# Redesigning a minibinder against a DUF1857 family protein

The target is a DUF1857 family protein from a Pseudomonadales bacterium.

Target sequence: MLEFEHLIQINDPEAPHIPFMSRKQLWEGLVFRARHPGHFTPTLECSVTELTEDGFIRVLGFGEHSLRDRVVLVNEREIRTRPAEEEPVLFAESITRIEEPAPGHLFVRFLYRRDSGNEPGGMNVDEYLKQAYVENDRTAIRLLRKFAEEGLPGESSWLQ

Starting binder: SKLNALFHNLIVLQQPVEKAGSLEEKKKILRDILRSSKNLMKKYGLNTRENAEKMREVMKELFGEELEDVIDDFFDDFIDEIEEEERR

Structure prediction before any mutation:
Amino acid sequence: MLEFEHLIQINDPEAPHIPFMSRKQLWEGLVFRARHPGHFTPTLECSVTELTEDGFIRVLGFGEHSLRDRVVLVNEREIRTRPAEEEPVLFAESITRIEEPAPGHLFVRFLYRRDSGNEPGGMNVDEYLKQAYVENDRTAIRLLRKFAEEGLPGESSWLQ
Amino acid sequence: SKLNALFHNLIVLQQPVEKAGSLEEKKKILRDILRSSKNLMKKYGLNTRENAEKMREVMKELFGEELEDVIDDFFDDFIDEIEEEERR
Repeated sequence: MLEFEHLIQINDPEAPHIPFMSRKQLWEGLVFRARHPGHFTPTLECSVTELTEDGFIRVLGFGEHSLRDRVVLVNEREIRTRPAEEEPVLFAESITRIEEPAPGHLFVRFLYRRDSGNEPGGMNVDEYLKQAYVENDRTAIRLLRKFAEEGLPGESSWLQ
Repeated sequence: SKLNALFHNLIVLQQPVEKAGSLEEKKKILRDILRSSKNLMKKYGLNTRENAEKMREVMKELFGEELEDVIDDFFDDFIDEIEEEERR
């Protein structure tokens, strides 16, 4: 079982050179990432196929293959993602949580829990996964800052 | 299907393979990924010929033509293993 977390700082009011992003802008960007992961991982196609009481079901496609995710939204606080398939028992959960320990000091915590299938005496895939998730999340935050300045992709095309 | 949960890790694992500096390093990383995927399939009772063939196709889609020989060699061996176990 691989479990890890990491934290990315979004705002620091005492660092004026860091572009500001409101909690609402951050939330909308994170929800956009959850609905449109193809903007972050270009090989993926995504359709939201069902609205649920607390979020949605999405289908991610690549080639002739697909997977279904359950996404839970806790407004302006947390996004949880897991496979929509019934048990058992492959843990592939992620949590993206907005944290604000002091006003204007905004952070995102990313939490991952999953089976990795490591060999005895090997540690290679766990380390590959951890590094890849961290780098992908850092890249996603950089894109969300751009989107906060320019608007979310596709919103302009939908309005037009 | 339970197999789909494995795809989440594989999608992310494209990154370290893409960043590798040589074909030989890409192959090394991919062999680790393949062994890990086989271990998970066996752990959850998903090691069937049908599922192994589906995973072969997924791996080729995600990791590309330059690595197809490594993928095919691995899954040929894995399917042989599955079929041998079914005959016992």

All structures and outcomes here are computed predictions, and none was tested experimentally.

## Design 1: I11E, Y44D and E57R

In the starting binder, the first parent, I11 (helix 1) lay against target L44 and F62. Binder Y44 (helix 2) touched target V89 and L90 and hydrogen-bonded to D115, while binder E57 (helix 3) met target H65.

Predicted binding was greatly reduced. E11 hydrogen-bonded to target T43 but left F62, D44 kept only target V89, and R57 grazed target E64. Placing carboxylates against nonpolar patches was probably costly, though no change was isolated.

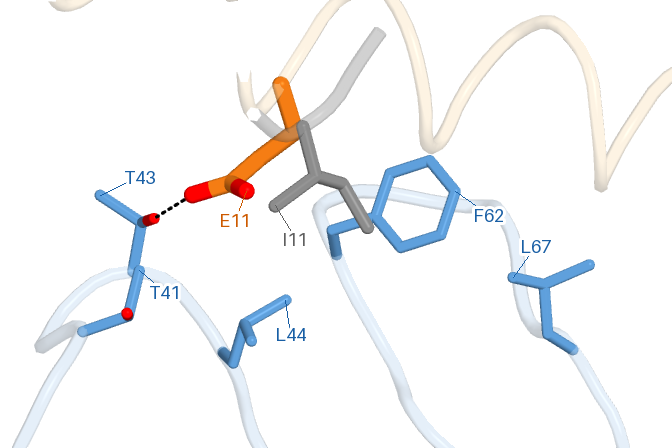
I11E beside target T43, L44 and F62, with the old side chain gray, the new one orange and target residues blue. The close-ups each come from a single predicted structure, whose polar contacts are dashed; only those that persist from model to model count as bonds in the text.

## Design 2: N9Q, I29W and L62F

Binder N9 hydrogen-bonded to target R114 and the D115 backbone, I29 leaned on target Y128, and L62 touched target F62.

This design underperformed in silico. Q9 kept target R114 but lost the backbone bond, W29 stayed on Y128, and the new phenylalanine found no steady partner. The larger side chains may have fitted poorly together.

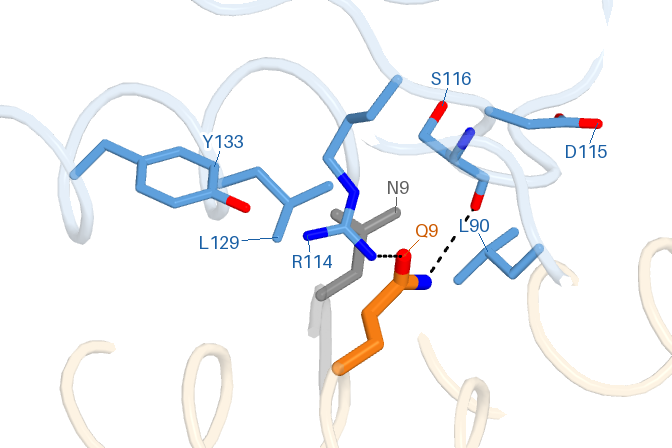
N9Q with target R114, D115 and L129.

## Design 3: L6A, L13R and K54D

On binder helix 1, L6 touched target L90, and L13 nestled against target Y128 and L129. Binder K54 only brushed target H65.

The combination was expected to reduce affinity sharply. No reliable binding arrangement emerged, so contacts could not explain the result. A charge replacing the hydrophobic L13 was one plausible cause.

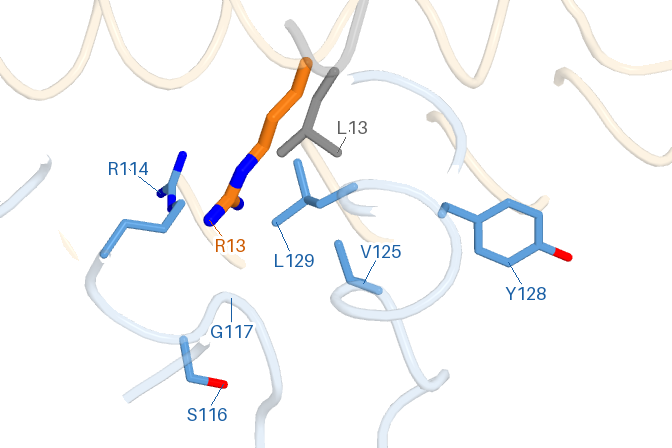
L13R with target V125, Y128 and L129.

## Design 4: R35Q

Binder R35, on helix 2, formed a salt bridge with target E119.

Predicted binding was essentially unchanged. Q35 had no lasting target contact, suggesting that the bridge contributed little, as is common for charge pairs exposed to water.

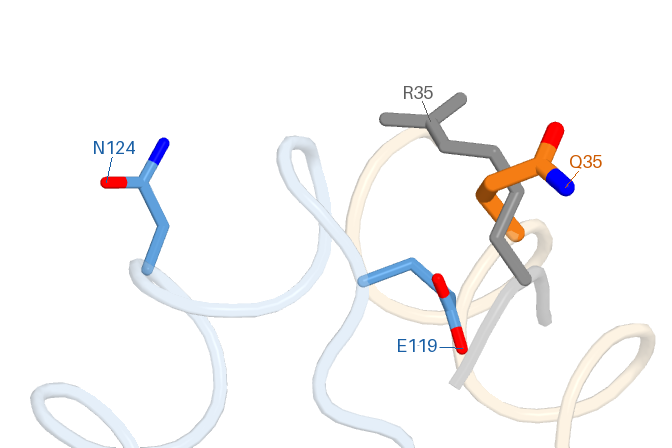
R35Q with target E119 and N124.

## Design 5: I29M

Binder I29, on helix 2, rested against the ring of target Y128.

The design outperformed the parent in silico and replaced it. M29 touched the same tyrosine, and binder P16 gained contact with target A132. Flexible methionine may have settled better against the ring, although the contacts gave no clear explanation.

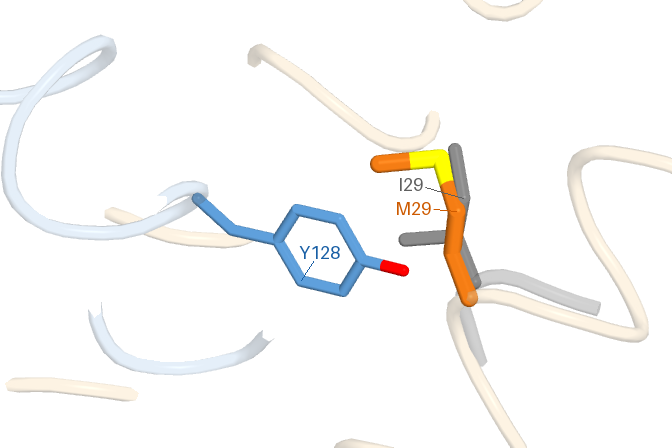
I29M with target Y128.

## Design 6: P16R, R35M and K54G

In the new parent, P16 touched target A132, while R35 and K54 skimmed target M123 and H65, respectively.

These changes were expected to reduce affinity. R16 reached target Y128 and hydrogen-bonded to Q131, but M35 and G54 held no steady contacts. Binder N39 lost its bonds to target G117 and E119. That loss, or glycine weakening helix 3, may have outweighed the gain.

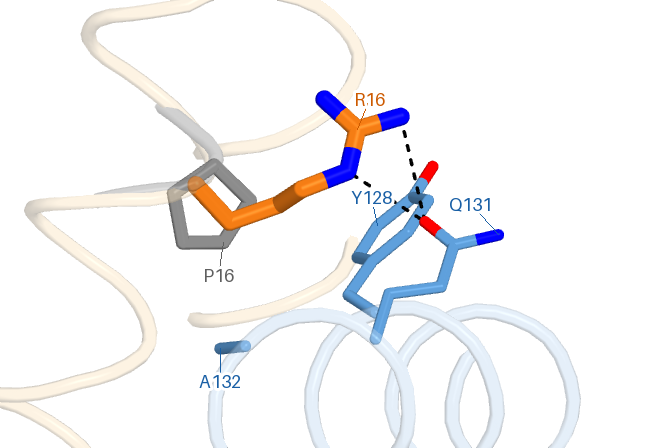
P16R with target Y128, Q131 and A132.

## Design 7: E61D

Binder E61, on helix 3, lay along target F62 and G63.

The change left predicted binding about the same. The shorter D61 hydrogen-bonded to target H65 instead, apparently an even trade.

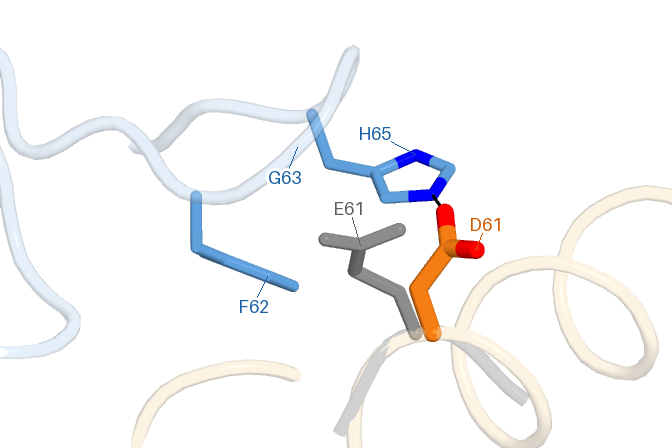
E61D with target F62, G63 and H65.

## Design 8: L6Y

Binder L6 made a nonpolar contact with target L90.

In silico, this design matched the parent. Y6 lay against target S116, and nearby hydrogen bonds were both gained and lost. The leucine pairing seemed replaceable.

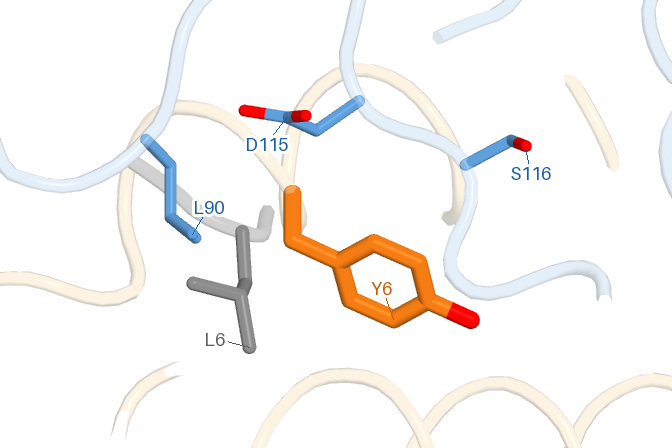
L6Y with target L90, D115 and S116.

## Design 9: P16A, L46Q and E57D

Binder P16 touched target A132. L46, in a binder loop, grazed target V89, and binder E57 grazed target H65.

No appreciable effect on affinity was predicted. A16 only brushed target Y128 and A132, Q46 settled against V89, and D57 remained marginal. These positions appeared to tolerate modest substitutions.

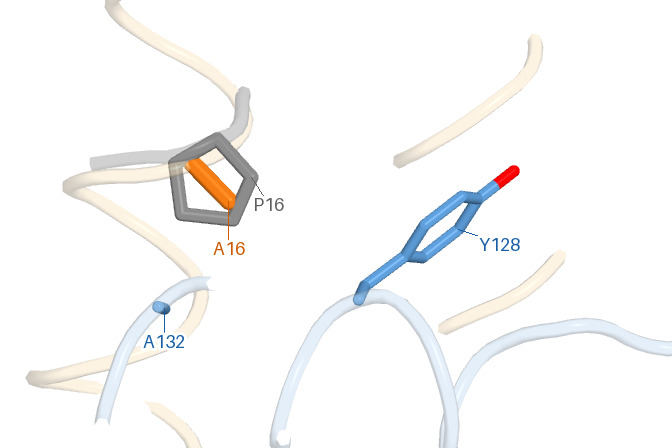
P16A with target Y128 and A132.

## Design 10: L13D

Binder L13 sat against Y128 and L129 on a target helix.

Predicted binding was reduced. D13 formed a salt bridge with target R114 but left Y128, and the binder shifted, taking its F7 off target F62 and L67. The bridge probably could not repay the lost hydrophobic contact, consistent with the outcome of the design containing L13R.

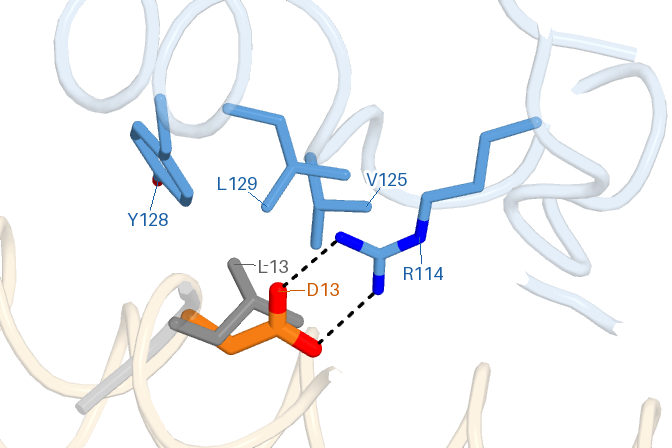
L13D with target R114, Y128 and L129.

## Design 11: L40F

Binder L40, on helix 2, fitted against target L90 and the D115–G117 loop.

The design underperformed in silico. F40 retained only target L90 and G117, and neighboring binder N39 lost its hydrogen bonds to target G117 and E119. The rigid ring was probably too bulky for this loop.

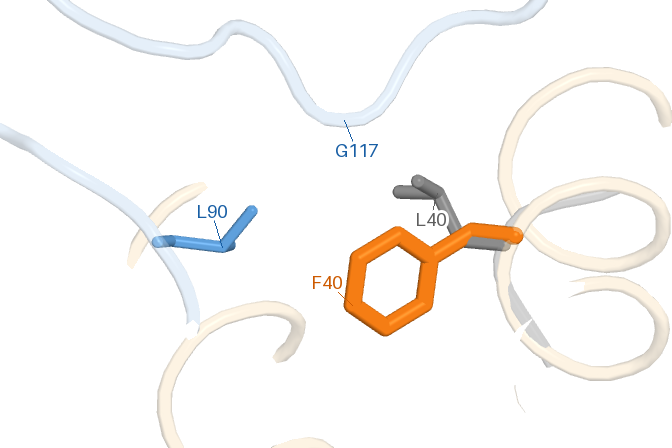
L40F with target L90 and G117, with the old binder laid onto the new pose.

## Design 12: M29V

The parent's M29 contacted target Y128.

Valine was expected to reduce affinity. It still reached the tyrosine, but binder F7 lost target F62 and L67, and binder H8 lost its bond to target D69. The shorter side chain may have altered how the binder was seated.

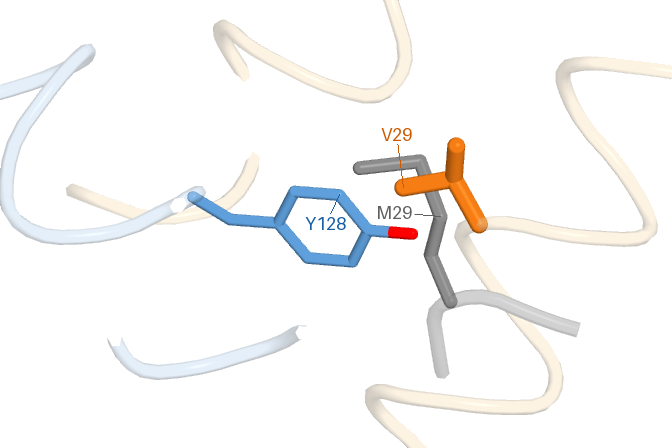
M29V with target Y128.

## Design 13: V12A, K19R and E61Y

Binder V12 touched target A132 and Y133, K19 was in faint contact with target E135, and E61 lay along target F62 and G63.

Predicted binding was effectively unchanged. A12 kept only target Y133, R19 formed a salt bridge with E135, and Y61 added a bond to the G63 backbone. Gains and losses may have canceled.

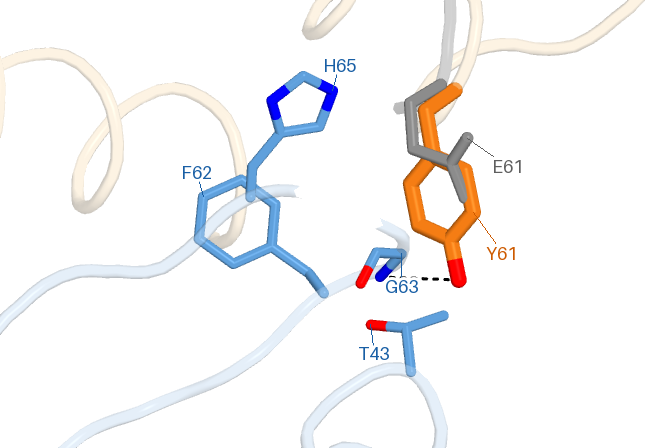
E61Y with target F62, G63 and H65.

## Design 14: H8Q, M29I and S36A

Binder H8 touched target L67 and P83 and hydrogen-bonded to D69. Binder M29 met target Y128, and binder S36 sat against target G117 and V125.

Predicted binding was improved, and this design became the parent. Q8 made only glancing contacts, while I29 and A36 kept their predecessors' partners. Binder N9 gained a hydrogen bond to target Y133.

Because position 29 had returned to isoleucine, the advantage over the starting binder came from H8Q, S36A or both. Alanine favors helices and may have suited the nonpolar target V125 better than serine did.

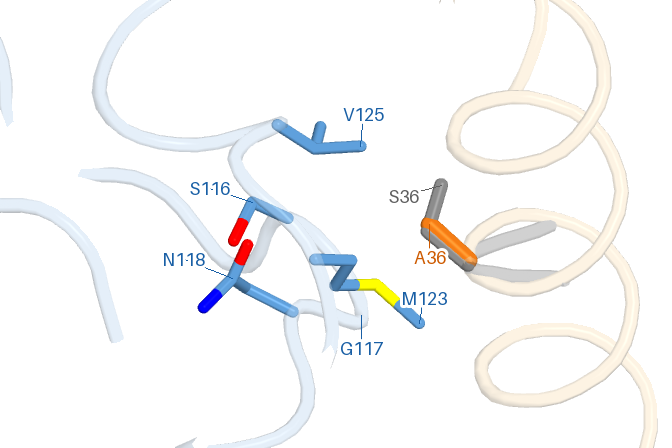
S36A with target G117, M123 and V125.

## Design 15: V58A

Binder V58, on helix 3, touched target F62 and H65.

The design was level with the parent in silico. A58 kept both partners and added a hydrogen bond from its backbone to H65, so valine's extra bulk seemed unnecessary.

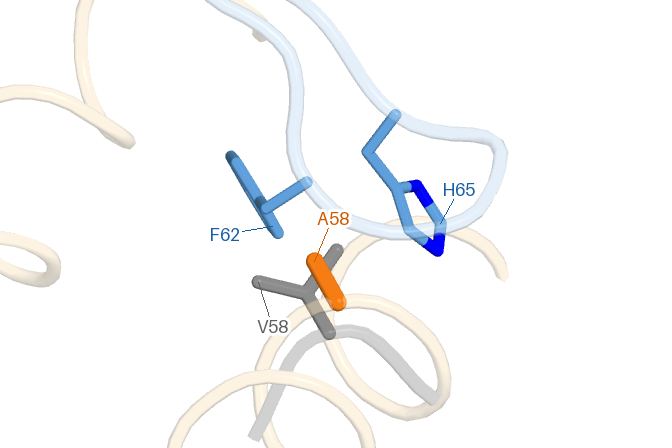
V58A with target F62 and H65.

## Design 16: F7Y

Binder F7, on helix 1, rested against target F62.

Little change in affinity was expected. Y7 preserved that contact and also reached target S66 and L67. Its hydroxyl gained no hydrogen bond, so the ring probably did the work in both cases.

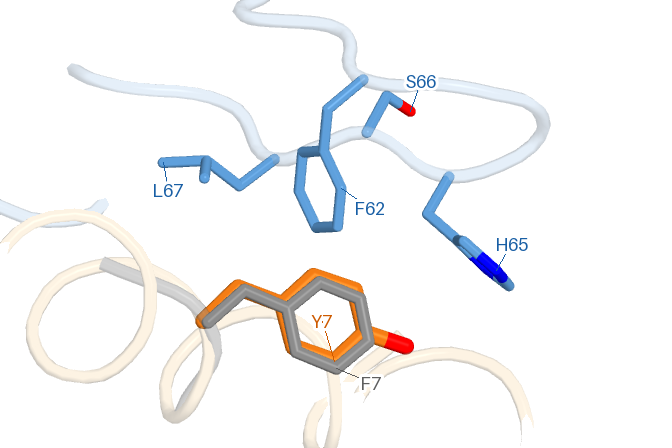
F7Y with target F62, S66 and L67.

## Design 17: F7Y, R35Q and E61D

Binder F7 touched target F62. Binder R35 paired with target E119, bonded to the G122 backbone and touched M123, while binder E61 spanned target F62, G63 and H65.

Predicted binding was again unchanged. Y7 retained target F62, Q35 kept only M123, and D61 hydrogen-bonded to H65. Changes that had been neutral separately stayed neutral together.

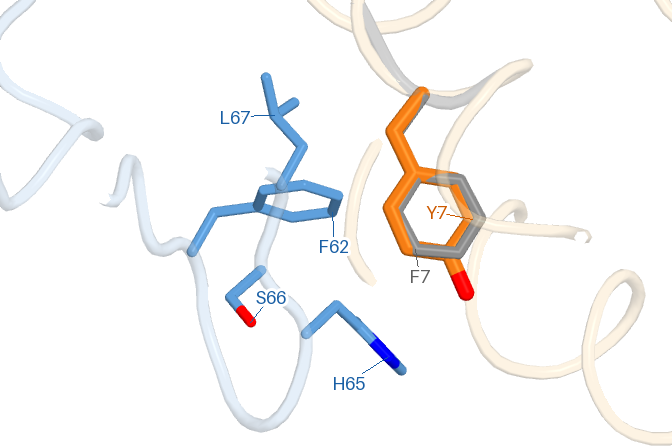
F7Y with target F62, H65 and S66.

## What the predictions favor

Design 14 was the best overall. It differed from the starting binder only by H8Q and S36A, yet greatly outperformed it in silico, with a confidently modelled interface.

Final binder: SKLNALFQNLIVLQQPVEKAGSLEEKKKILRDILRASKNLMKKYGLNTRENAEKMREVMKELFGEELEDVIDDFFDDFIDEIEEEERR

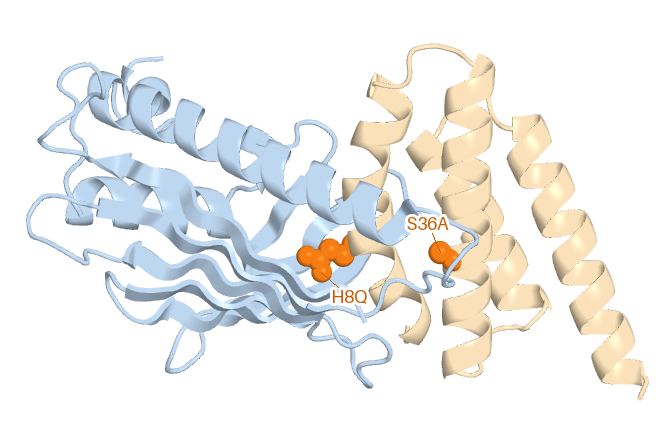
The final complex, with the target pale blue, the binder pale orange and side chains that differ from the start as orange spheres.

The predictions favored hydrophobic coverage of two target regions. The helix bearing Y128 and L129 suited leucine at binder position 13 and isoleucine or methionine at 29. The patch around target F62 was met by an aromatic ring at binder position 7, with I11 and L62 alongside.

At the target's D115–G117 loop, the predictions favored leucine at binder position 40 and a small alanine at 36, the latter tested only alongside Q8. Binder N9, N39 and Y44 supplied hydrogen bonds to this loop. Binder positions 6, 35, 58 and 61 tolerated substitution, and extra polar contacts did not by themselves improve predicted binding.

The changes to avoid were a charge at binder position 13, phenylalanine at 40 and valine at 29. Acids at binder positions 11 and 44 also looked unfavorable, although they were tested only in combination.